# Fitting a nanobody to an enterococcal EIIB protein

How can a binder grip a surface made largely of loops, where exposed backbone, charged groups and nonpolar side chains lie close together? Covering nonpolar atoms is generally favorable, but any polar group stripped of water needs a new partner. A nanobody faces that problem here on a PTS EIIB type-2 domain-containing protein from Enterococcus, which may be shown as a single domain.

Target: MIMEKKNILVVCGNGAATSTMVLQTLKEMFDEKGVRVELAQKKVQEVNELIKDDYYDMVVSTSGTDFVNPHSIPVFSGVPLLTGLGKEQMLDDVLAALK

Starting nanobody: QVQLQESGGGLVQAGGSLRLSCAASGTISRLDAMGWYRQAPGKEREFVATIQGTGLTSYADSVKGRFTISRDNAKNTVYLQMNSLKPEDTAVYYCAVIRPRRRTLRYWGQGTQVTVSS

Backbone model:
């Protein structure tokens, strides 16, 4: 099986510490699991336009999850990465949705 | 390997309500999305609503506030509650199961007709 690069849309609020934590946690997990990714950080207002096409493999958002998502791109709340509650399960689900 | 059976379509007056159901059989993962798409005569199939295995929902702007998608994971069944129906909602409604890692590989039902008269 060929491991192709996954394009992940990351949507965080206006907090730099929140963005850093989410991006770093995802990068560390994907590096550990050997999943090649590109993490693109975008504003919540851009999401609906960006996911009109079936380009991204996933969306992780701490800024809400109410998007118009015609391709059913997997969307995960990033809140467990901030609180630690349910973090392990959220990361397991993220990995399962990409493999 | 997934079979889908829609039900609940019919004829209704404008302003009325219908509830569509779709039972899925075969192998369904808890991460699979389920949803509804519709096709009016002479038009392309369009997105209506989806619900992911996590419970997250998405709606087309044209139905938001009027339609509600839900699912019963124990029954592998997805529902579409359609309120405040309009003649432009007239279409064949198709149930879908969408694999997250192979979203271009979707399983479709045979469709159920919804007709909304003025």
């Amino acid at each position: 099986m060929i491991m192709e690069k996954k394009n992940i849309l990351v949507v965080c609020g206006n907090g730099a510490a929140t963005s850093t934590m989410v991006l770093q946690t995802l990068k560390e997990m994907f590096d550990e699991k050997g999943v090649r990714v590109e993490l693109a950080q975008k504003k919540v207002q851009e999401v609906n336009e960006l996911i009109k096409d079936d380009y991204y493999d996933m969306v992780v958002s701490t800024s809400g999850t109410d998007f118009v998502n015609p391709h059913s791109i997997p969307v995960f709340s990033g809140v467990p990465l901030l609180t630690g509650l349910g973090k392990e399960q959220m990361l397991d689900d993220v990995l399962a949705a990409l493999k | 390997q997934v079979q889908l059976q829609e039900s609940g379509g019919g004829l209704v007056q404008a302003g009325g309500s219908l509830r569509l159901s779709c039972a899925a059989s075969g192998t369904i993962s808890r991460l699979d999305a389920m949803g509804w798409y519709r096709q009016a005569p002479g038009k392309e199939r369009e997105f209506v609503a989806t619900i992911q295995g996590t419970g997250l929902t998405s709606y087309a702007d044209s139905v938001k506030g009027r339609f509600t998608i839900s699912r019963d994971n124990a029954k592998n069944t997805v529902y579409l509650q359609m309120n405040s129906l309009k003649p432009e909602d007239t279409a064949v409604y198709y149930c879908a199961v969408i694999r997250p890692r192979r979203r271009t590989l979707r399983y479709w039902g045979q469709g159920t007709q919804v007709t909304v008269s003025s």

Every structure and outcome below is a computed prediction, untested by experiment. Numbering runs sequentially along each chain rather than by an antibody scheme. Each candidate is built from and compared with the working design, the best so far. Edited residues always belong to the nanobody, whose binding loops are CDR1, CDR2 and CDR3.

## 1. P100D, R103S, R106L

In CDR3, Pro100 rests on target Ala97. Arg103 forms a salt bridge with target Asp54, hydrogen-bonds to the Tyr56 backbone and lies against Ile73 and Pro74. Arg106 grazes target Pro70 and His71. Is this candidate predicted to be better, worse or tied?

Result: Far worse. None of the new residues keeps a steady contact. The binder's Arg101 takes over target Asp54 and Tyr56 but leaves Lys99, apparently a poor exchange.

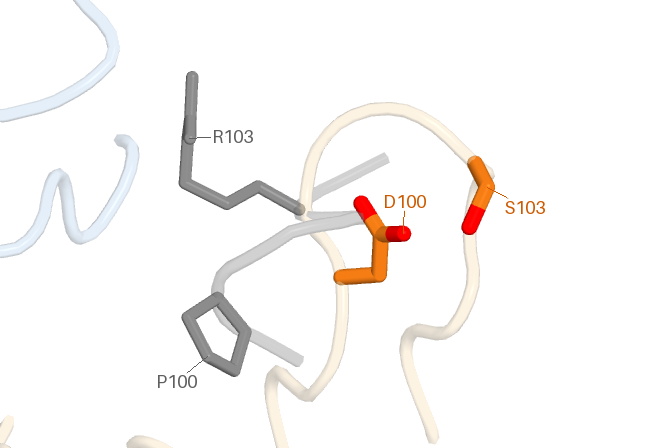
R103S and P100D, with the old binder laid onto the new pose, show old side chains in gray and new in orange; target residues, blue in close-ups, are too distant to draw. Here and below, any dashes link polar atoms that lie close in one sampled model; some don't hold up in repeat predictions, and the text doesn't count them.

## 2. L31I, L56I, S58N

Leu31 in CDR1 sits against target Asp93, Ala96 and Ala97. In CDR2, Leu56 covers target Thr65 and Val75, and Ser58 bonds to the backbone of Phe67 and Asn69. Are these edits likely to make the binder stickier?

Result: No, likely unchanged. Ile31 keeps the same partners, Ile56 adds target Phe76, and Asn58 bonds to target Thr65, Phe67 and Asn69. The binder's Gln52 loses target Ile73 and Pro74, so gains and losses may cancel.

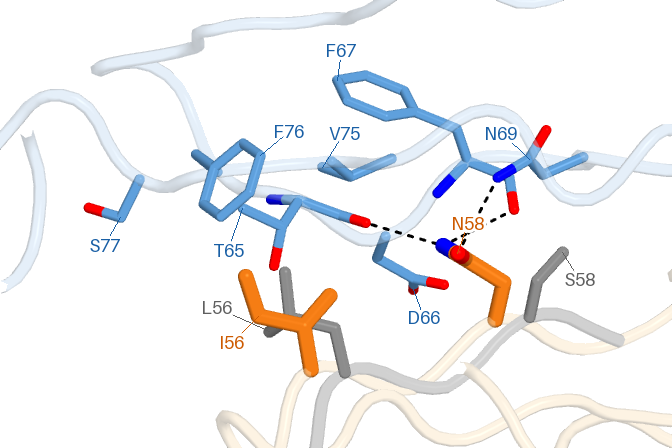
S58N and L56I appear beside target Thr65, Phe67, Asn69, Val75 and Phe76.

## 3. R30E, P100N, R101I

Arg30 in CDR1 forms a salt bridge with target Asp93. Pro100 touches target Ala97, and Arg101 lies along target Lys99, bonding to its backbone. Is this set likely to strengthen binding?

Result: No, it probably weakens it. Glu30 has no steady partner, Asn100 only skims the target, and Ile101 touches Lys99 without the hydrogen bond. Placing an acid near target Asp93 is one plausible cost.

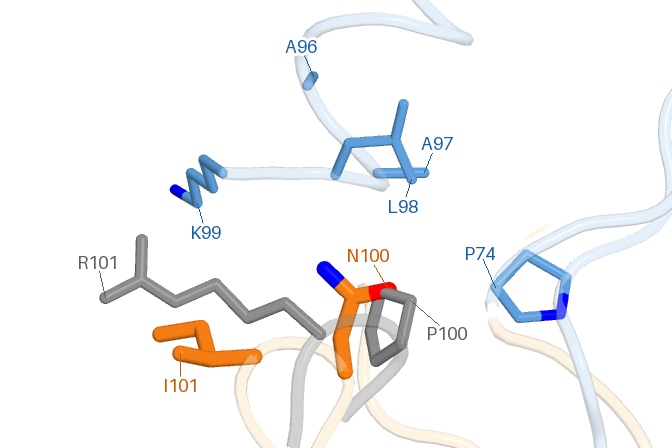
R101I and P100N are shown with target Pro74, Ala96, Ala97 and Lys99.

## 4. Q52M

Gln52 in CDR2 hydrogen-bonds to the backbone of target Ile73 and Val75 and touches Pro74. Should the prediction read better, worse or tie?

Result: Far worse. Met52 barely reaches target Val75. Methionine is similar in size but lacks the amide, which probably leaves the target's backbone groups without a partner.

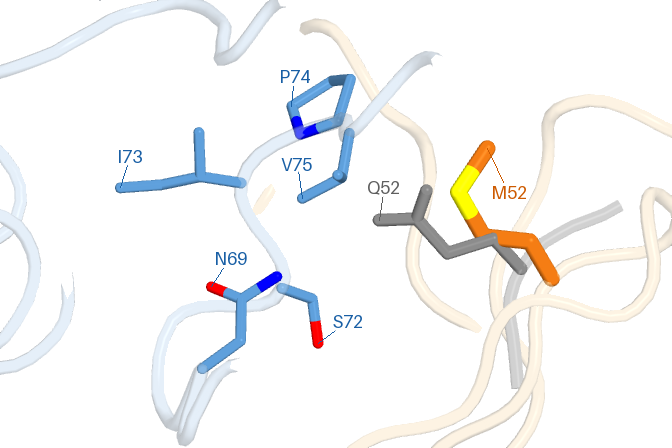
Q52M is shown near target Ile73, Pro74 and Val75.

## 5. R101K, T104D, R106S

Arg101 holds target Lys99, while Thr104 brushes target Asp54 and Arg106 brushes Pro70 and His71. Is a stickier binder likely?

Result: Yes, likely stickier, and this becomes the working design. Lys101 keeps the backbone bond and also touches target Leu98. Asp104 and Ser106 make no steady contact. The contacts explain little of the gain, and no one edit can claim it.

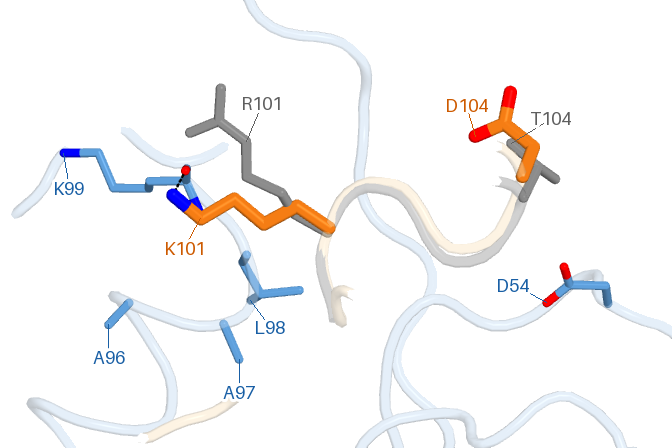
R101K and T104D appear with target Asp54, Leu98 and Lys99.

## 6. Y59W, P100F, R103Y

Tyr59 in CDR2 skims target Val68. Pro100 now rests on target Pro74 and Ala97, and Arg103 holds target Asp54, Tyr56 and Ile73. Are three new aromatic side chains likely to strengthen binding?

Result: No, they probably weaken it greatly. Trp59 and Tyr103 make only glancing contact. Phe100 spreads across the target loops around Asp54 and Ile73, and Lys101 shifts toward Asp54 and Asp57. The extra packing seemingly cannot replace the arginine's bonds.

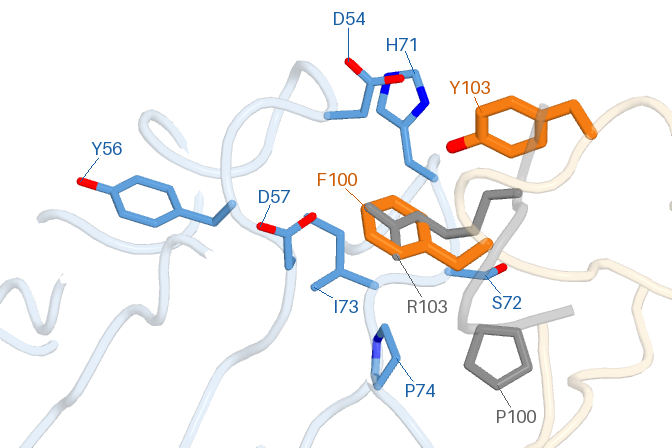
P100F and R103Y are shown with target Asp54, Tyr56, Asp57 and His71 through Pro74.

## 7. L56I

Leu56 covers target Thr65 and Val75. With this edit alone, is the predicted verdict better, worse or tie?

Result: Better, and Ile56 joins the working design. It touches the same residues, while the binder's Gln52 trades its bond to target Ile73 for packing on Val75. Isoleucine branches closer to the backbone, and that shape may fit this patch more snugly.

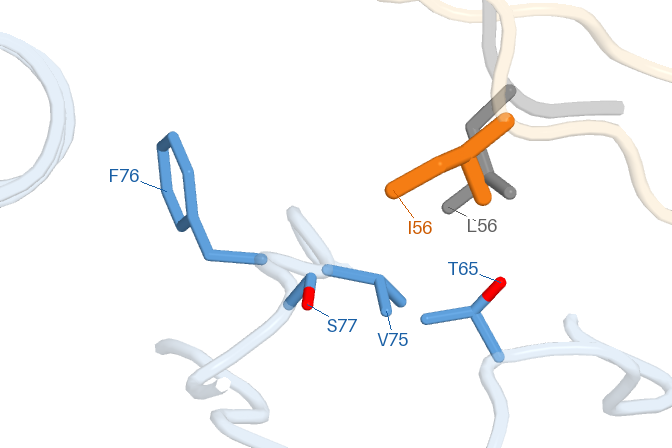
L56I is shown beside target Thr65, Val75 and Phe76.

## 8. P100V, K101R, L105D

Pro100 sits on target Pro74 and Ala97, Lys101 bonds to the target Lys99 backbone, and Leu105 in CDR3 has no steady partner. Is this candidate likely to be stickier?

Result: No, likely unchanged. Val100 keeps proline's partners, Arg101 touches target Ala97 and Lys99 without the bond, and Asp105 stays unengaged. A small nonpolar residue seems sufficient at 100.

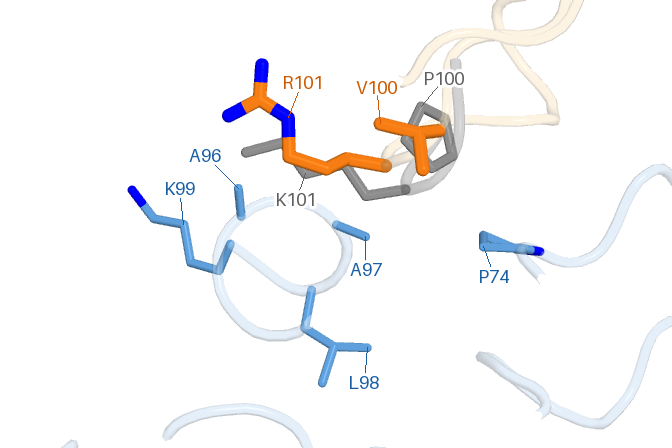
K101R and P100V appear with target Pro74, Ala97 and Lys99.

## 9. R30K, S58R, R103T

Arg30 pairs with target Asp93, and Ser58 bonds to the backbone of target Phe67 and Asn69. Arg103 pairs with target Asp54 and bonds to the backbone of Tyr56 and His71. Are these edits likely to strengthen binding?

Result: No, they probably weaken it severely. The model cannot place the binder reliably, so its contacts are unknown. Three polar attachments change together, and any of them could be responsible.

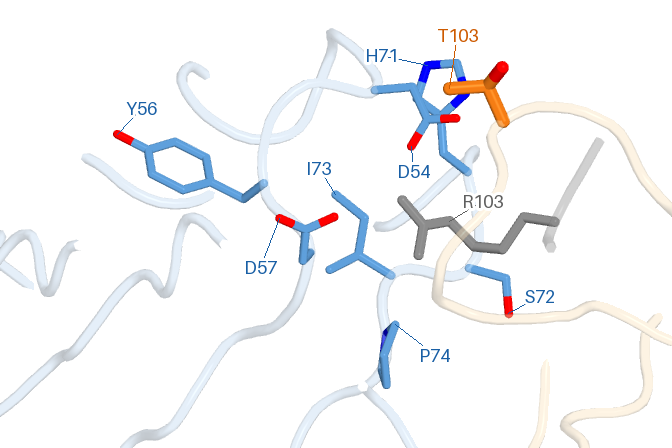
R103T, laid onto the earlier design's pose, is shown near target Asp54, Tyr56 and His71.

## 10. R30H, L31F, R103Y

Arg30 and Arg103 form salt bridges with target Asp93 and Asp54, respectively. Leu31 lies against target Phe76, Asp93 and Ala96. Which prediction fits: better, worse or tie?

Result: Far worse. His30 has no steady contact, and Phe31 touches only target Ala96 and Ala97. Tyr103 hydrogen-bonds to target Asp54, but a neutral hydroxyl probably cannot stand in for arginine's charge and backbone bonds.

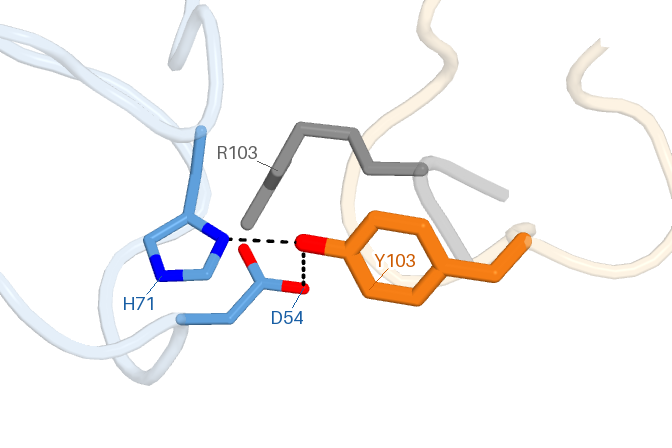
R103Y, with the old binder laid onto the new pose, is shown beside target Asp54 and His71.

## 11. K101R

Lys101 lies along target Lys99 and bonds to its backbone. Is arginine likely to make the binder stickier?

Result: No, likely unchanged. Arg101 keeps the bond and adds target Leu98, but approaches the like charge of target Lys6. Either long, basic side chain appears to serve.

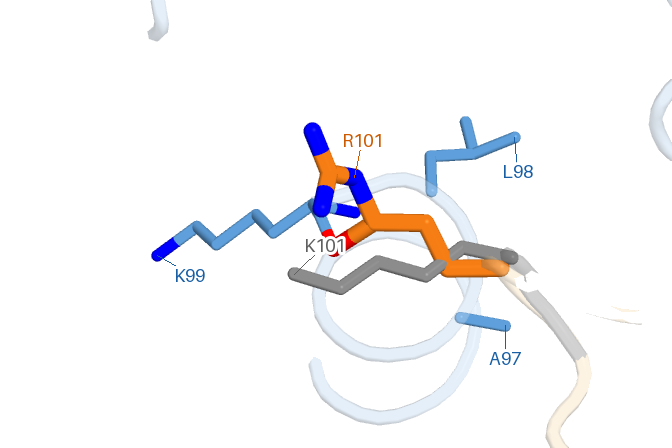
K101R is shown with target Ala97, Leu98 and Lys99.

## 12. I56M

Ile56 rests on target Thr65 and Val75. Is methionine likely to strengthen binding?

Result: No, it probably weakens it. Met56 has the same partners, so contacts alone do not explain the drop. A flexible, unbranched chain may fit less firmly.

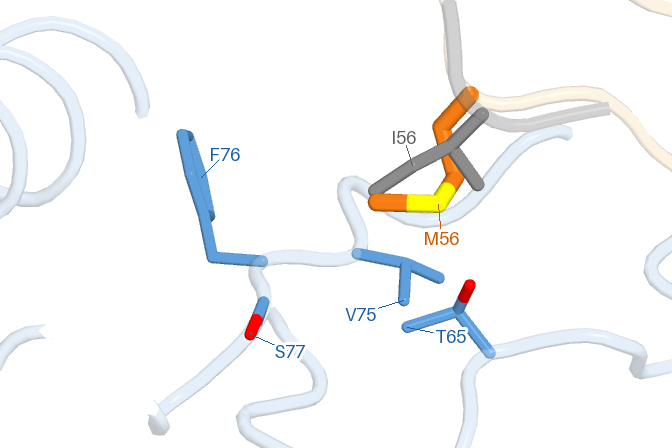
I56M appears beside target Thr65, Val75 and Phe76.

## 13. L31D, K101I, R103Y

Leu31 touches target Phe76, Asp93 and Ala96. Lys101 holds target Lys99, and Arg103 grips Asp54 and nearby backbone. Is the forecast better, worse or tie?

Result: Far worse, with no dependable binding arrangement. The edits remove two positive charges and put an acid where leucine faced target Asp93, all plausible costs.

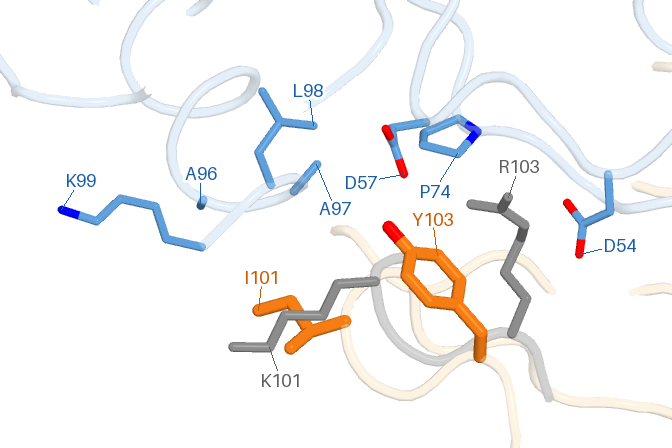
R103Y and K101I, laid onto the earlier design's pose, are shown with target Asp54, Pro74 and Lys99.

## 14. S29F, P100V, K101R

Ser29 in CDR1 has no steady contact. Pro100 sits on target Pro74 and Ala97, and Lys101 holds target Lys99. Is the binder likely to become stickier?

Result: Yes, likely stickier, and all three edits enter the working design. Phe29 grazes target Ala96, Val100 keeps proline's partners, and Arg101 bonds to the Ala96 backbone. The binder's Gln52 regains target Ile73. Candidate 8 shares two of these edits and only ties, so Phe29 may help, or Asp105 may mask a gain there.

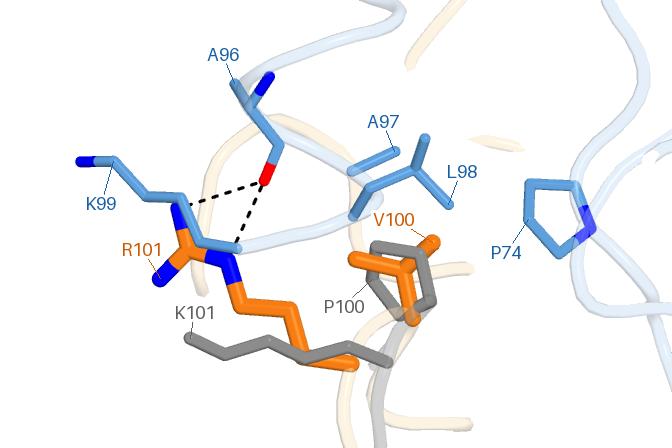
K101R and P100V are shown near target Pro74, Ala96, Ala97 and Lys99.

## 15. L31M, I56L, V100Y

Leu31 covers target Asp93, Ala96 and Ala97, Ile56 covers Thr65 and Val75, and Val100 covers Pro74 and Ala97. Is this set likely to strengthen binding?

Result: No, it probably weakens it greatly. Met31 adds target Phe76, and Leu56 keeps the same partners while undoing an earlier gain. Tyr100 turns toward target Asp57 and Ile73, and the binder's Arg103 loses its backbone bonds, suggesting that the ring crowds it.

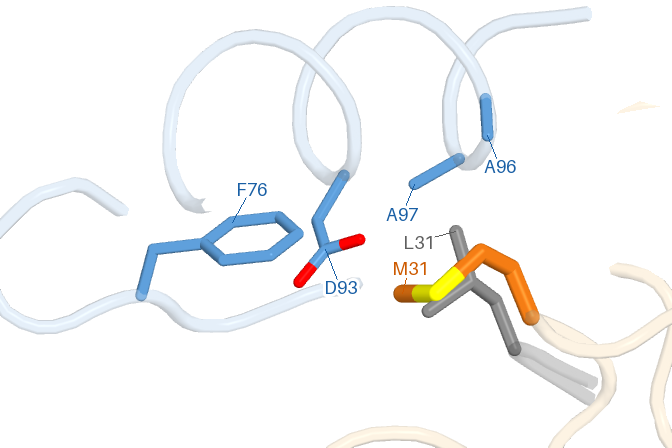
L31M appears with target Phe76, Asp93, Ala96 and Ala97.

## 16. I56S

Ile56 lies against target Thr65 and Val75. Is serine predicted to be better, worse or tied?

Result: Far worse. Ser56 bonds to the target Thr65 backbone but leaves Val75, and the binder's Lys64 loses its salt bridge with target Asp66. The new hydrogen bond apparently cannot repay the lost nonpolar packing.

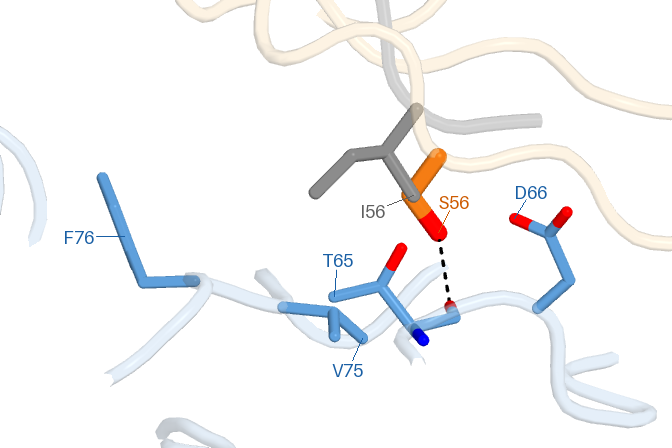
I56S is shown with target Thr65, Asp66 and Val75.

## 17. L31N

Leu31 rests on the target helix at Asp93, Ala96 and Ala97. Is asparagine likely to make the binder stickier?

Result: No, likely much less sticky. Asn31 bonds to the target Asp93 backbone but loses the packing. The alanines' methyl groups probably need a nonpolar partner.

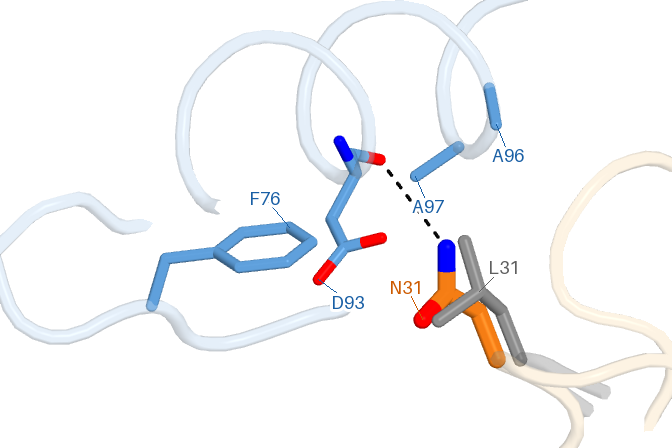
L31N is shown beside target Asp93, Ala96 and Ala97.

## What this target wants

Candidate 14 is the best overall, with a confidently modelled interface and a far better prediction than the start. It carries S29F, L56I, P100V, T104D and R106S, with position 101 back at arginine.

Final nanobody: QVQLQESGGGLVQAGGSLRLSCAASGTIFRLDAMGWYRQAPGKEREFVATIQGTGITSYADSVKGRFTISRDNAKNTVYLQMNSLKPEDTAVYYCAVIRVRRRDLSYWGQGTQVTVSS

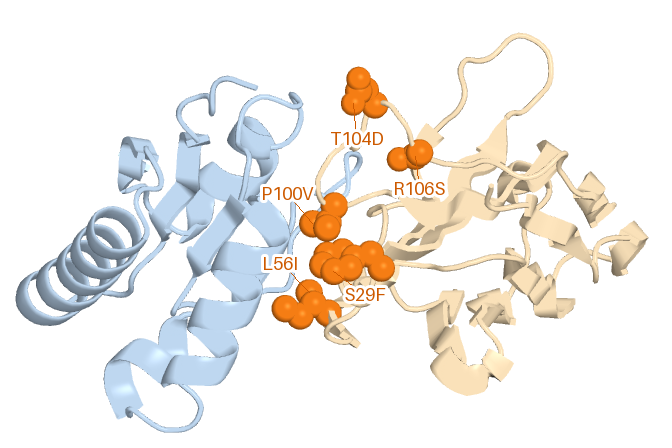
The final complex shows the target in pale blue, the binder in pale orange and side chains that differ from the start as orange spheres.

The predictions favor aliphatic side chains on the target's small nonpolar patches: Leu31 on the helix alanines, Ile56 on Thr65 and Val75, and valine or proline at 100 on Pro74 and Ala97.

They also favor partners for exposed backbone, notably the amide of Gln52 at target Ile73 and Val75, and arginine or lysine at 101 near the target's C-terminus. The final design retains Ser58 on the target Phe67 and Asn69 backbone, along with the unedited framework contacts of Tyr37, Phe47 and Lys64.

Arg30 and Arg103 appear to suit target Asp93 and Asp54. Every candidate replacing either is predicted to be worse, though neither is ever edited alone.

The predictions argue against asparagine at 31, serine or methionine at 56, loss of the amide at 52 and, less certainly, aromatic rings at 100. On this surface, a new hydrogen bond is not expected to make up for uncovering a nonpolar patch.